# Mutating a minibinder against a polymerase nucleotidyl transferase domain

The target is the polymerase nucleotidyl transferase domain-containing protein from unclassified Thermoplasmatales.

Target sequence: MDIFLENDLKRLRYLKNYEKVAESVKAICLKHDSKARVILFGSVLRGNWTGDSDIDLLVILQAPAAKDRITVDVWRKIEAPVEIHFSSEEMFKNWYMKFLDVYSEI

Starting minibinder sequence: QEPEIDYSEAEVKAAFDEVVSDYLRLAGGRKASKKRVQWRLMRMLRDKLLALNASPDSTAIGLSFINSYMAAQ

This is the structural model for those sequences.
């Protein structure tokens, strides 16, 4: 079987199951920053995603030093196509809230 | 319980080069979007590094190689 076809099918299954993926990412984030917040946004939430889409997650940290650990842990433990954007609370309020039309906190 | 192994940058580079070589052979000249290529390389390298029982620090080195490779594309 074509390994790329298998991977494409897995990718579609993850995109359909994006909420569970987001919950798994949040569990990882909380291990490194107990006050971390995870915001889902992007095409999977709007319902206009394609096979090349990512699961877009904004991770709001109180401890910015946790970014590198979270990045590595998510890559090791999460097979889904996630795109993580890190932010402070200030950046979220002053920037992301202005530009995000639809989002959901996990 | 196997202890995780700290690999050198050169050892992770060798693993990454094997992954790129394997990817190119499997792709057979077929084109894909940058997002698709990155995701495939990330999955292939992830699996290789896990099979080698690589530490998080070694894994981070692998991620940096993928990022540099994709930036050059």
């Amino acid at each position: 079987m074509d390994i790329f076809l298998e991977n494409d099918l897995k990718r579609l299954r993850y995109l359909k199951n994006y909420e569970k993926v987001a919950e798994s990412v949040k569990a990882i984030c909380l291990k490194h920053d107990s006050k971390a917040r995870v915001i889902l946004f992007g095409s999977v939430l709007r319902g206009n995603w394609t096979g090349d889409s990512d699961i877009d997650l904004l991770v709001i940290l109180q401890a910015p030093a946790a970014k590198d650990r979270i990045t590595v842990d998510v890559w090791r433990k999460i097979e889904a196509p996630v795109e993580i954007h890190f932010s402070s609370e200030e950046m979220f309020k002053n920037w992301y809230m202005k530009f995000l039309d639809v989002y959901s906190e996990i | 319980q196997e202890p995780e192994i700290d690999y050198s940058e050169a050892e992770v580079k060798a693993a990454f080069d094997e992954v790129v070589s394997d990817y190119l052979r499997l792709a057979g000249g077929r084109k894909a979007s940058k997002k698709r290529v990155q995701w495939r390389l990330m999955r292939m390298l992830r699996d290789k590094l896990l099979a080698l029982n690589a530490s998080p620090d070694s894994t981070a080195i692998g991620l940096s190689f993928i990022n540099s490779y994709m930036a050059a594309q």

Every structure and every effect on binding described here is a computed prediction, not a measurement.

## Tyr23 to Phe

Changing binder Tyr23 to Phe is predicted to be tolerated, with no clear gain. Either ring packs from the binder's first helix against target Phe4, which suggests that the tyrosine hydroxyl adds little. The starting design remains the running best.

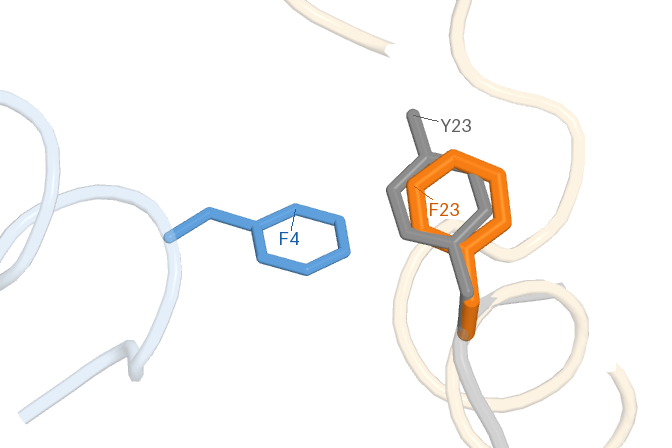
Tyr23 to Phe beside target Phe4, with the old side chain in gray, the new one in orange and the target in blue. In every panel, a dashed line is a polar contact in that particular model; the description keeps to bonds found in a majority of the models.

## Arg46 to Ser and Ile66 to Thr

The mutant combining Arg46 to Ser and Ile66 to Thr ranks lower and is dropped. Arg46, in the binder's second helix, lies against target Trp75 and Arg76, hydrogen-bonds to their backbone and forms a salt bridge with target Glu79. Serine only grazes that surface. In the third helix, threonine gives up isoleucine's packing on target Trp75. Either loss could explain the result.

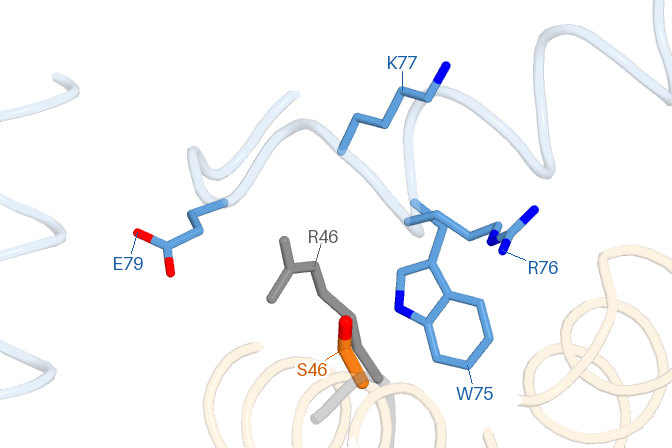
Arg46 to Ser, with target Trp75, Arg76, Lys77 and Glu79.

## Arg36 to Asp

Arg36 to Asp is predicted to impair binding and is not kept. This second-helix arginine forms salt bridges with target Asp8 and Asp52 and a hydrogen bond to the backbone of target Gly51. Aspartate puts a negative charge beside the same acids, and binder Ser33 also loses its hydrogen bond to target Asp52. The patch appears to favor a positive side chain, even with target Arg11 nearby.

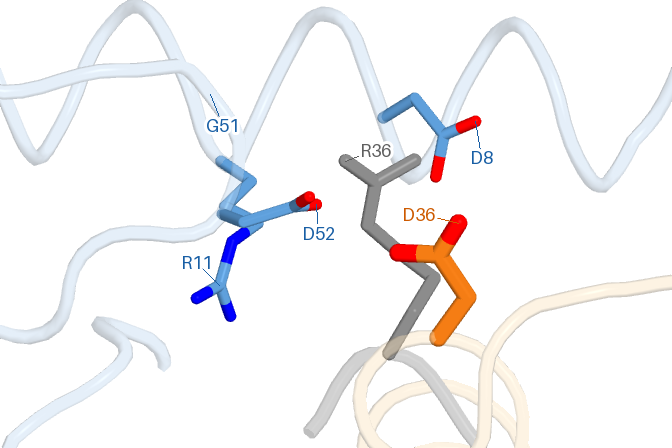
Arg36 to Asp, with target Asp8, Arg11, Gly51 and Asp52.

## Arg46 to Glu and Leu63 to Phe

With Arg46 to Glu and Leu63 to Phe, the binder comes out far behind in the prediction, and both mutations are discarded. Glutamate loses arginine's packing and backbone hydrogen bonds, and faces target Glu79 with a like charge. Phenylalanine, in the third helix, rests on target Trp75 as leucine does. The charge reversal is the likelier cause, although the larger ring may contribute.

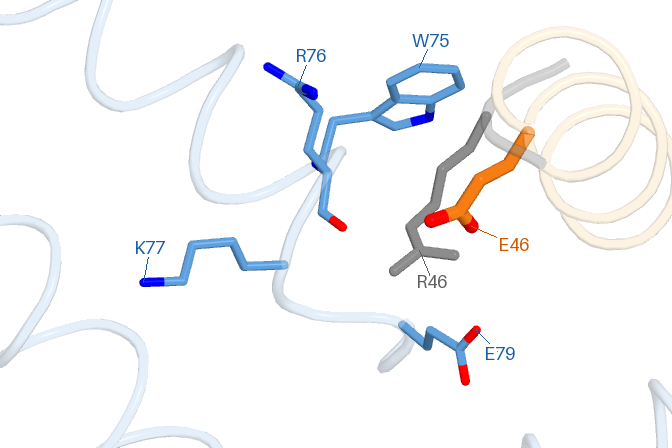
Arg46 to Glu, with target Trp75, Arg76, Lys77 and Glu79.

## Met42 to Lys and Arg43 to Ile

Together, Met42 to Lys and Arg43 to Ile are predicted to improve binding, and this mutant becomes the running best. Both positions lie in the second helix. Lysine preserves methionine's packing on target Trp75 and the hydrogen bond from the binder backbone to that residue.

Binder Arg43 pairs with target Glu79 but also sits near the positive target Lys10. Isoleucine simply packs on Glu79. Relief of repulsion may outweigh the lost salt bridge, but neither mutation is tested alone, so the gain belongs to the pair.

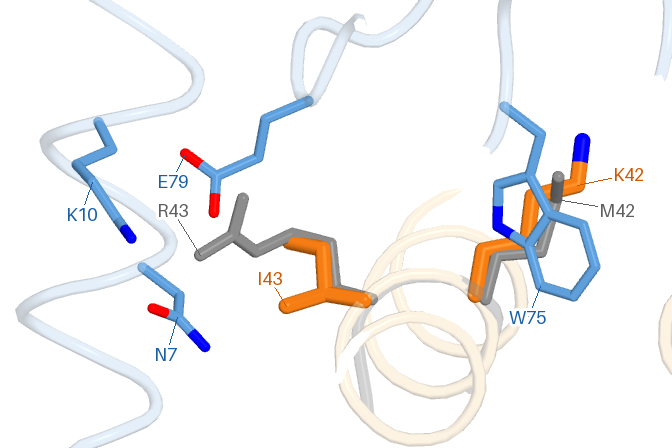
Arg43 to Ile and Met42 to Lys, with target Asn7, Lys10, Trp75 and Glu79.

## Leu49 to Ala

Leu49 to Ala ranks lower than the new running best, so leucine stays. This second-helix residue only brushes target Trp75, and alanine makes no lasting contact. So small a change at the interface does not readily explain the outcome; leucine may help support the binder's own fold.

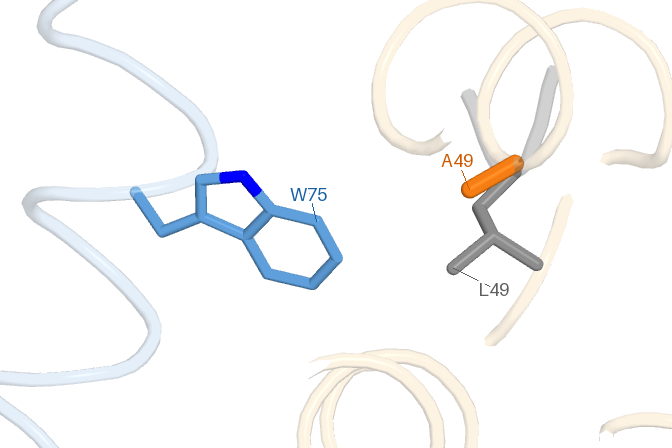
Leu49 to Ala, with target Trp75.

## Ile43 to Asn

Ile43 to Asn comes out level in the prediction, leaving the running best unchanged. Asparagine has only marginal contact with target Glu79, while binder Thr59 gains a hydrogen bond to target Arg76. Since a polar, uncharged residue serves about as well, isoleucine's hydrophobic packing seems inessential.

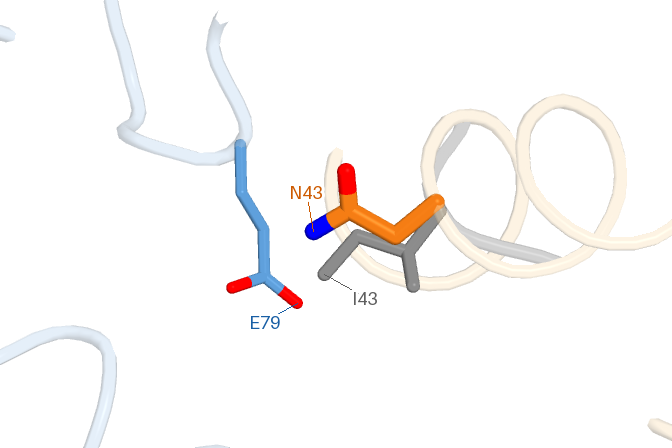
Ile43 to Asn, with target Glu79.

## Leu63 to Val

Shortening Leu63 to Val is predicted to be tolerated, though it is not carried forward. Valine still reaches target Trp75. Nearby, binder Ile66 loses contact with that ring, and binder Lys42 exchanges its hydrogen bond to Trp75 for one to the backbone of target Ile78. The site appears to accommodate a smaller hydrophobic residue.

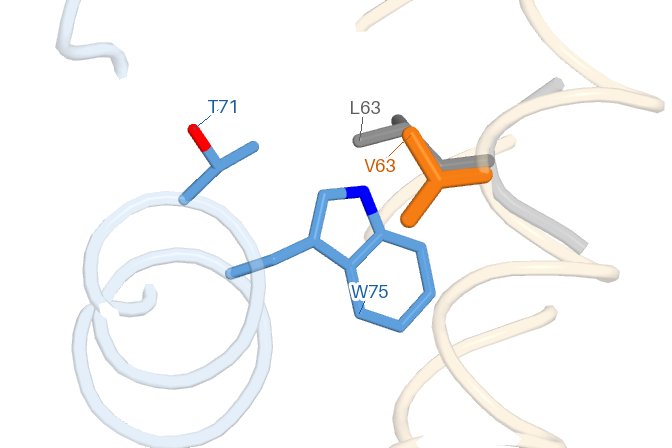
Leu63 to Val, with target Thr71 and Trp75.

## Arg40 to Tyr and Asn67 to Asp

The binder carrying Arg40 to Tyr and Asn67 to Asp is predicted to bind worse and is set aside. Arg40, in the second helix, packs on target Phe4 and forms a salt bridge with target Asp8. Tyrosine keeps the packing and also reaches target Asn7, but offers Asp8 only a neutral hydrogen bond. Binder Leu26 loses its contact with target Phe4 as well.

Position 67, in the third helix, has no persistent target contact in either form. The lost charge pair is therefore a plausible cause, though it is not isolated.

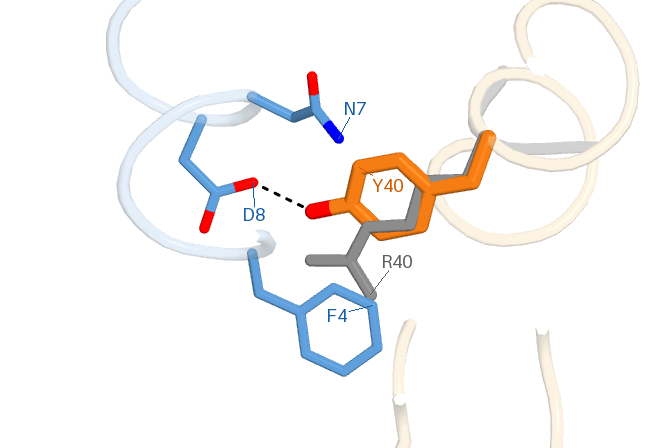
Arg40 to Tyr, with target Phe4, Asn7 and Asp8.

## Ala27 to Thr

Ala27 to Thr ranks about the same as the running best, which keeps its alanine. Both side chains pack from the first helix onto target Phe4, and in the mutant binder Met44 joins them. There seems to be room for a branched residue, without evident reward.

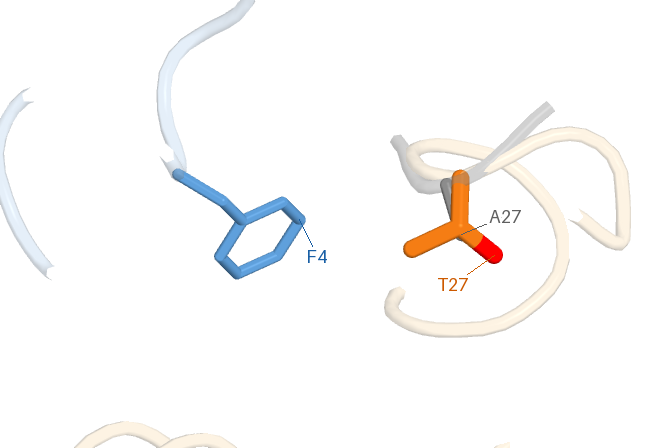
Ala27 to Thr, with target Phe4.

## Thr59 to Ser

Thr59 to Ser comes out ahead in the prediction and joins Lys42 and Ile43 in the running best. Threonine, in the third helix, packs against target Val72, Trp75 and Arg76. Serine retains only the packing on Arg76 and adds a hydrogen bond to it. Meanwhile, binder Leu49 settles against target Trp75 and binder Ile66 loses that contact.

Removing a methyl group may let the hydroxyl and the neighboring side chains fit better. A residue can touch less of the target and still suit it more.

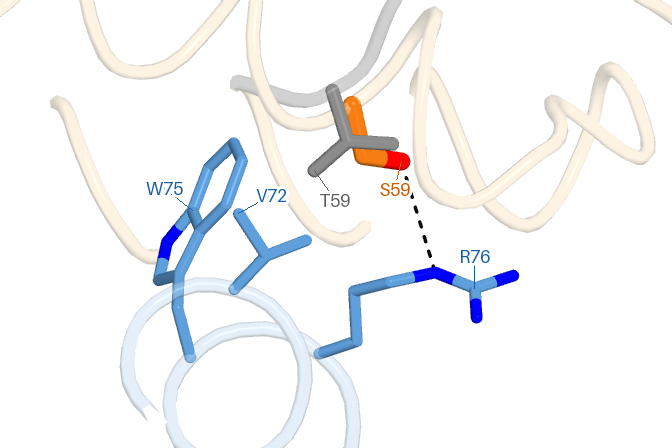
Thr59 to Ser, with target Val72, Trp75 and Arg76.

## Leu45 to Ile and Arg46 to Met

Pairing Leu45 to Ile with Arg46 to Met is predicted to be severely damaging, and neither is kept. Position 45, in the second helix, packs on target Trp75 either way. Methionine at 46 only skims target Trp75, Arg76 and Glu79, and its side chain cannot donate arginine's hydrogen bonds to the target backbone. Length alone seems a poor substitute for arginine, although the branched isoleucine could share the blame.

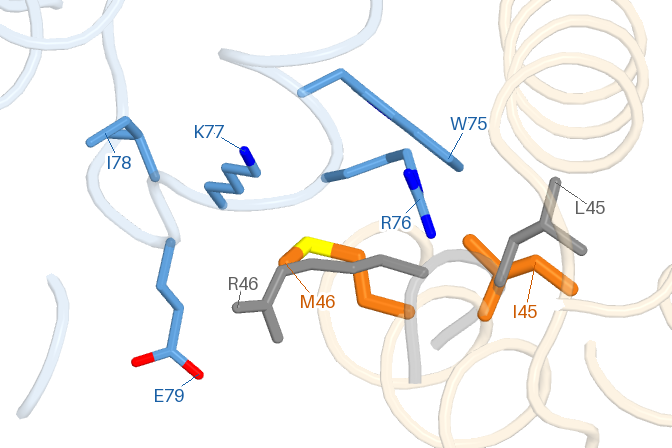
Arg46 to Met and Leu45 to Ile, with target residues Trp75 through Glu79.

## Ser55 to Asp and Pro56 to Glu

Ser55 to Asp with Pro56 to Glu leaves predicted binding about unchanged, so the running best stands. Loop position 55 stays at the fringe of target Arg76. At the start of the third helix, glutamate keeps proline's packing on Arg76 and gains a salt bridge with target Arg69, but also approaches target Asp73. Attraction and repulsion may cancel.

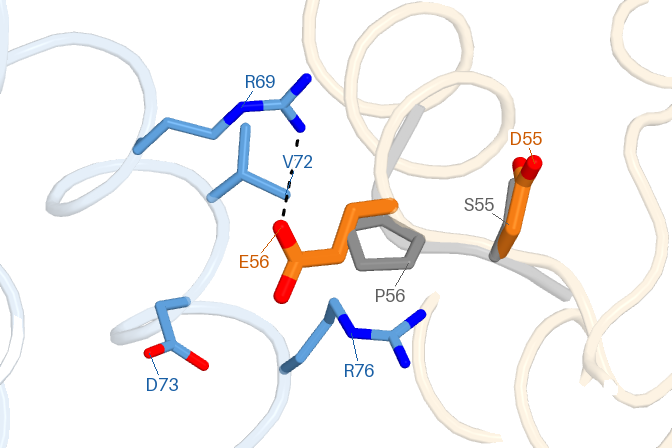
Pro56 to Glu and Ser55 to Asp, with target Arg69, Val72, Asp73 and Arg76.

## Leu45 to Tyr

Leu45 to Tyr is predicted to be tolerated but is not adopted. Tyrosine takes over leucine's packing on target Trp75. Its binder neighbor Arg46 trades hydrogen bonds to the target backbone for packing and a salt bridge with target Glu79, a charge pair absent from the running best at this stage. Arginine may thus have more than one useful arrangement here.

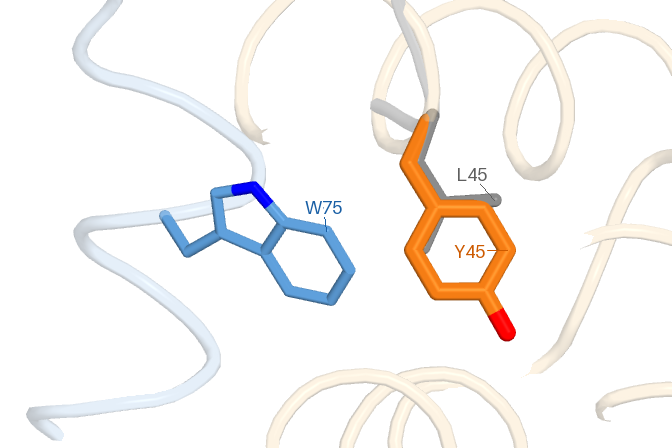
Leu45 to Tyr, with target Trp75.

## Glu4 to Val and Ala54 to Val

The mutant with Glu4 to Val and Ala54 to Val ranks level with the running best and does not replace it. Both positions lie in binder loops. Val4 loses the salt bridge to target Arg76, whereas Val54 keeps its hydrogen bond to that residue, which comes from the binder backbone. Binder Arg46 again switches to target Glu79. The Glu4 salt bridge looks dispensable in this setting.

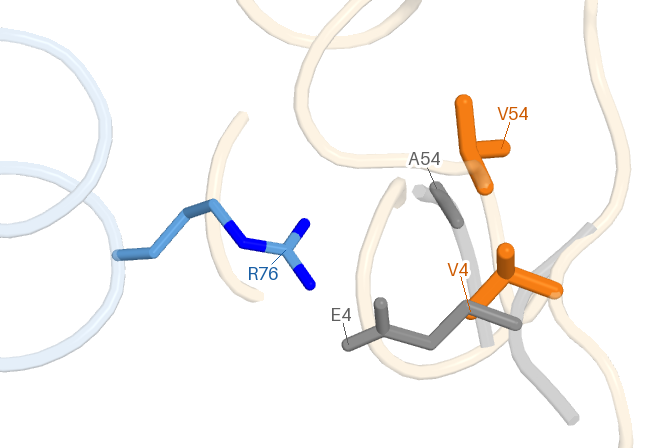
Ala54 to Val and Glu4 to Val, with target Arg76.

## Glu4 to Ala and Leu63 to Tyr

Glu4 to Ala with Leu63 to Tyr comes out behind in the prediction and is dropped. Alanine loses the salt bridge to target Arg76. Tyrosine contacts target Thr71 as well as Trp75, while binder Arg46 loses its hydrogen bond to the Trp75 backbone. Since the previous mutant does without Glu4, suspicion falls on the bulky ring, though the effects are not separated.

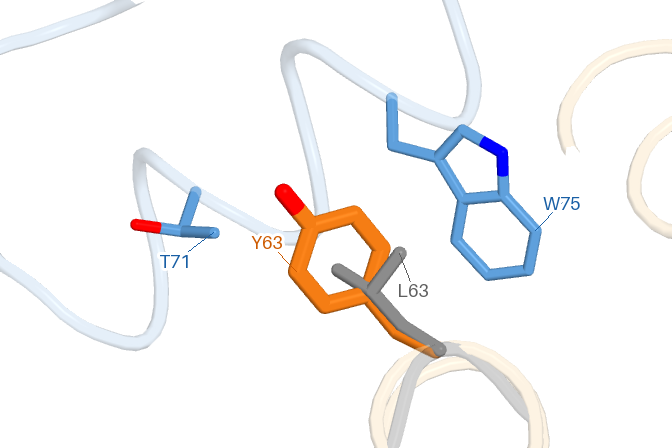
Leu63 to Tyr, with target Thr71 and Trp75.

## Ala27 to Val

Ala27 to Val is predicted to bind about as well as the running best, which stays in place. Valine packs on target Phe4, as alanine and threonine do. Among these small side chains, neither branching nor a hydroxyl seems to matter much.

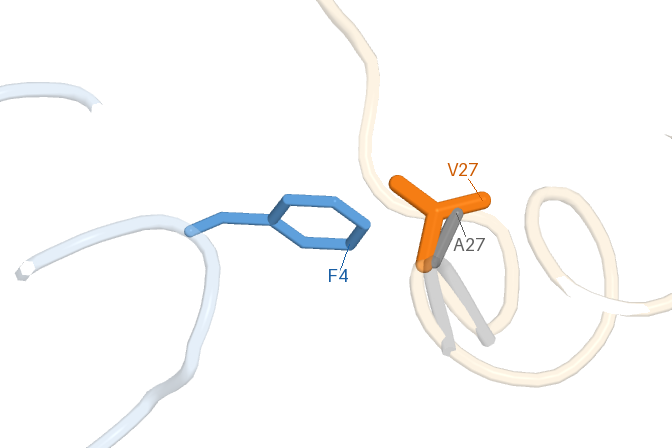
Ala27 to Val, with target Phe4.

## Glu4 to Leu and Lys35 to Thr

The combination of Glu4 to Leu and Lys35 to Thr is predicted to be tolerated, without displacing the running best. Leucine makes only a glancing contact with target Arg76. Threonine, in the second helix, rests on target Asp52 in place of lysine's pairing with target Asp54. Both positions give up salt bridges, which may be worth little if water competes for those charges.

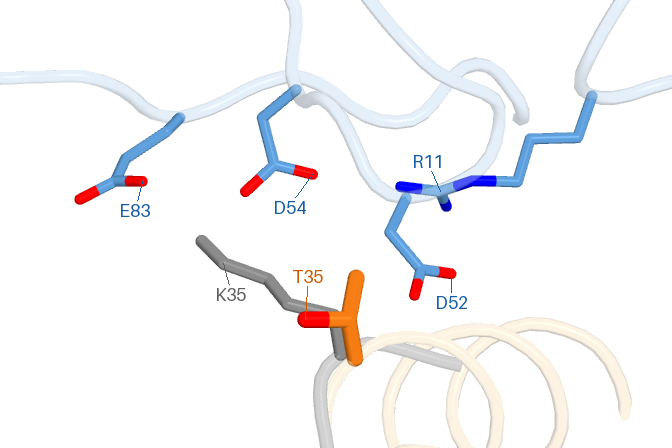
Lys35 to Thr, with target Arg11, Asp52, Asp54 and Glu83.

## Lys42 to Met and Ile43 to Arg

Lys42 to Met with Ile43 to Arg ranks lower and is not kept. This mutant restores the starting pair while retaining Ser59. Position 42 holds its contacts with target Trp75, and Arg43 regains both its salt bridge with target Glu79 and its closeness to target Lys10. The predicted preference for lysine with isoleucine thus holds with either threonine or serine at 59.

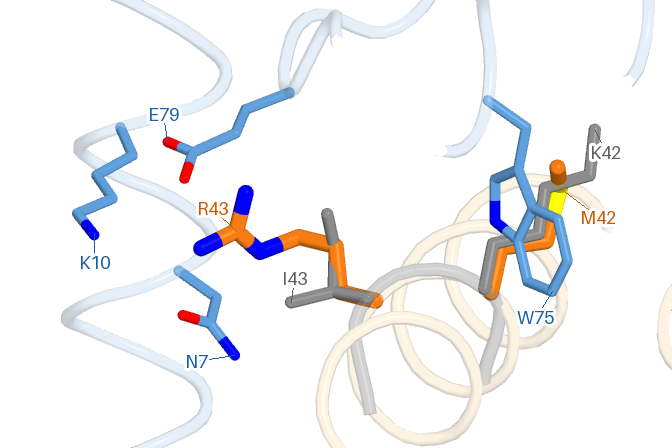
Ile43 to Arg and Lys42 to Met, with target Asn7, Lys10, Trp75 and Glu79.

## The resulting design

The overall best carries Met42 to Lys, Arg43 to Ile and Thr59 to Ser. It ranks far higher than the starting design, and its interface is predicted with confidence.

Final sequence: QEPEIDYSEAEVKAAFDEVVSDYLRLAGGRKASKKRVQWRLKIMLRDKLLALNASPDSSAIGLSFINSYMAAQ

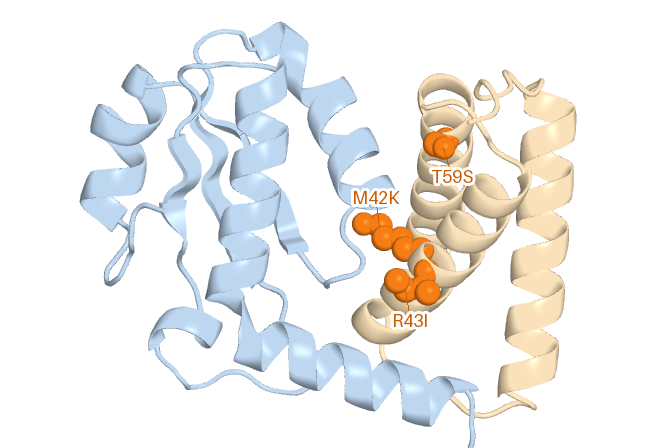
The final complex, with the target in pale blue, the binder in pale orange and the side chains that differ from the start as orange spheres.

## What this target wants from a binder

The predictions favor an interface built on the binder's second helix, with arginines at 36, 40 and 46. Arg36 and Arg40 both pair with target Asp8, and Arg36 also with target Asp52. Arg46 grips the backbone of target Trp75 and Arg76. Every mutant replacing one of these arginines ranks lower, though only Arg36 is changed alone. Binder Trp39 lies across target Asn7, Arg11, Tyr14 and Pro81, but its importance is untested.

Around target Trp75, the predictions favor leucine at binder position 49, and accept leucine or tyrosine at 45 and leucine or valine at 63. They prefer lysine at 42 together with an uncharged residue at 43, and a small, hydrogen-bonding serine at 59 beside target Arg76. Against target Phe4, either tyrosine or phenylalanine serves at binder position 23, with a small side chain at 27. The salt bridges from binder Glu4 and Lys35 appear optional.

The predictions argue against acidic residues at binder positions 36 and 46, against serine or methionine at 46, and against trimming Leu49 to alanine. Aromatic rings at 40 and 63 also deserve caution, although that evidence comes only from double mutants.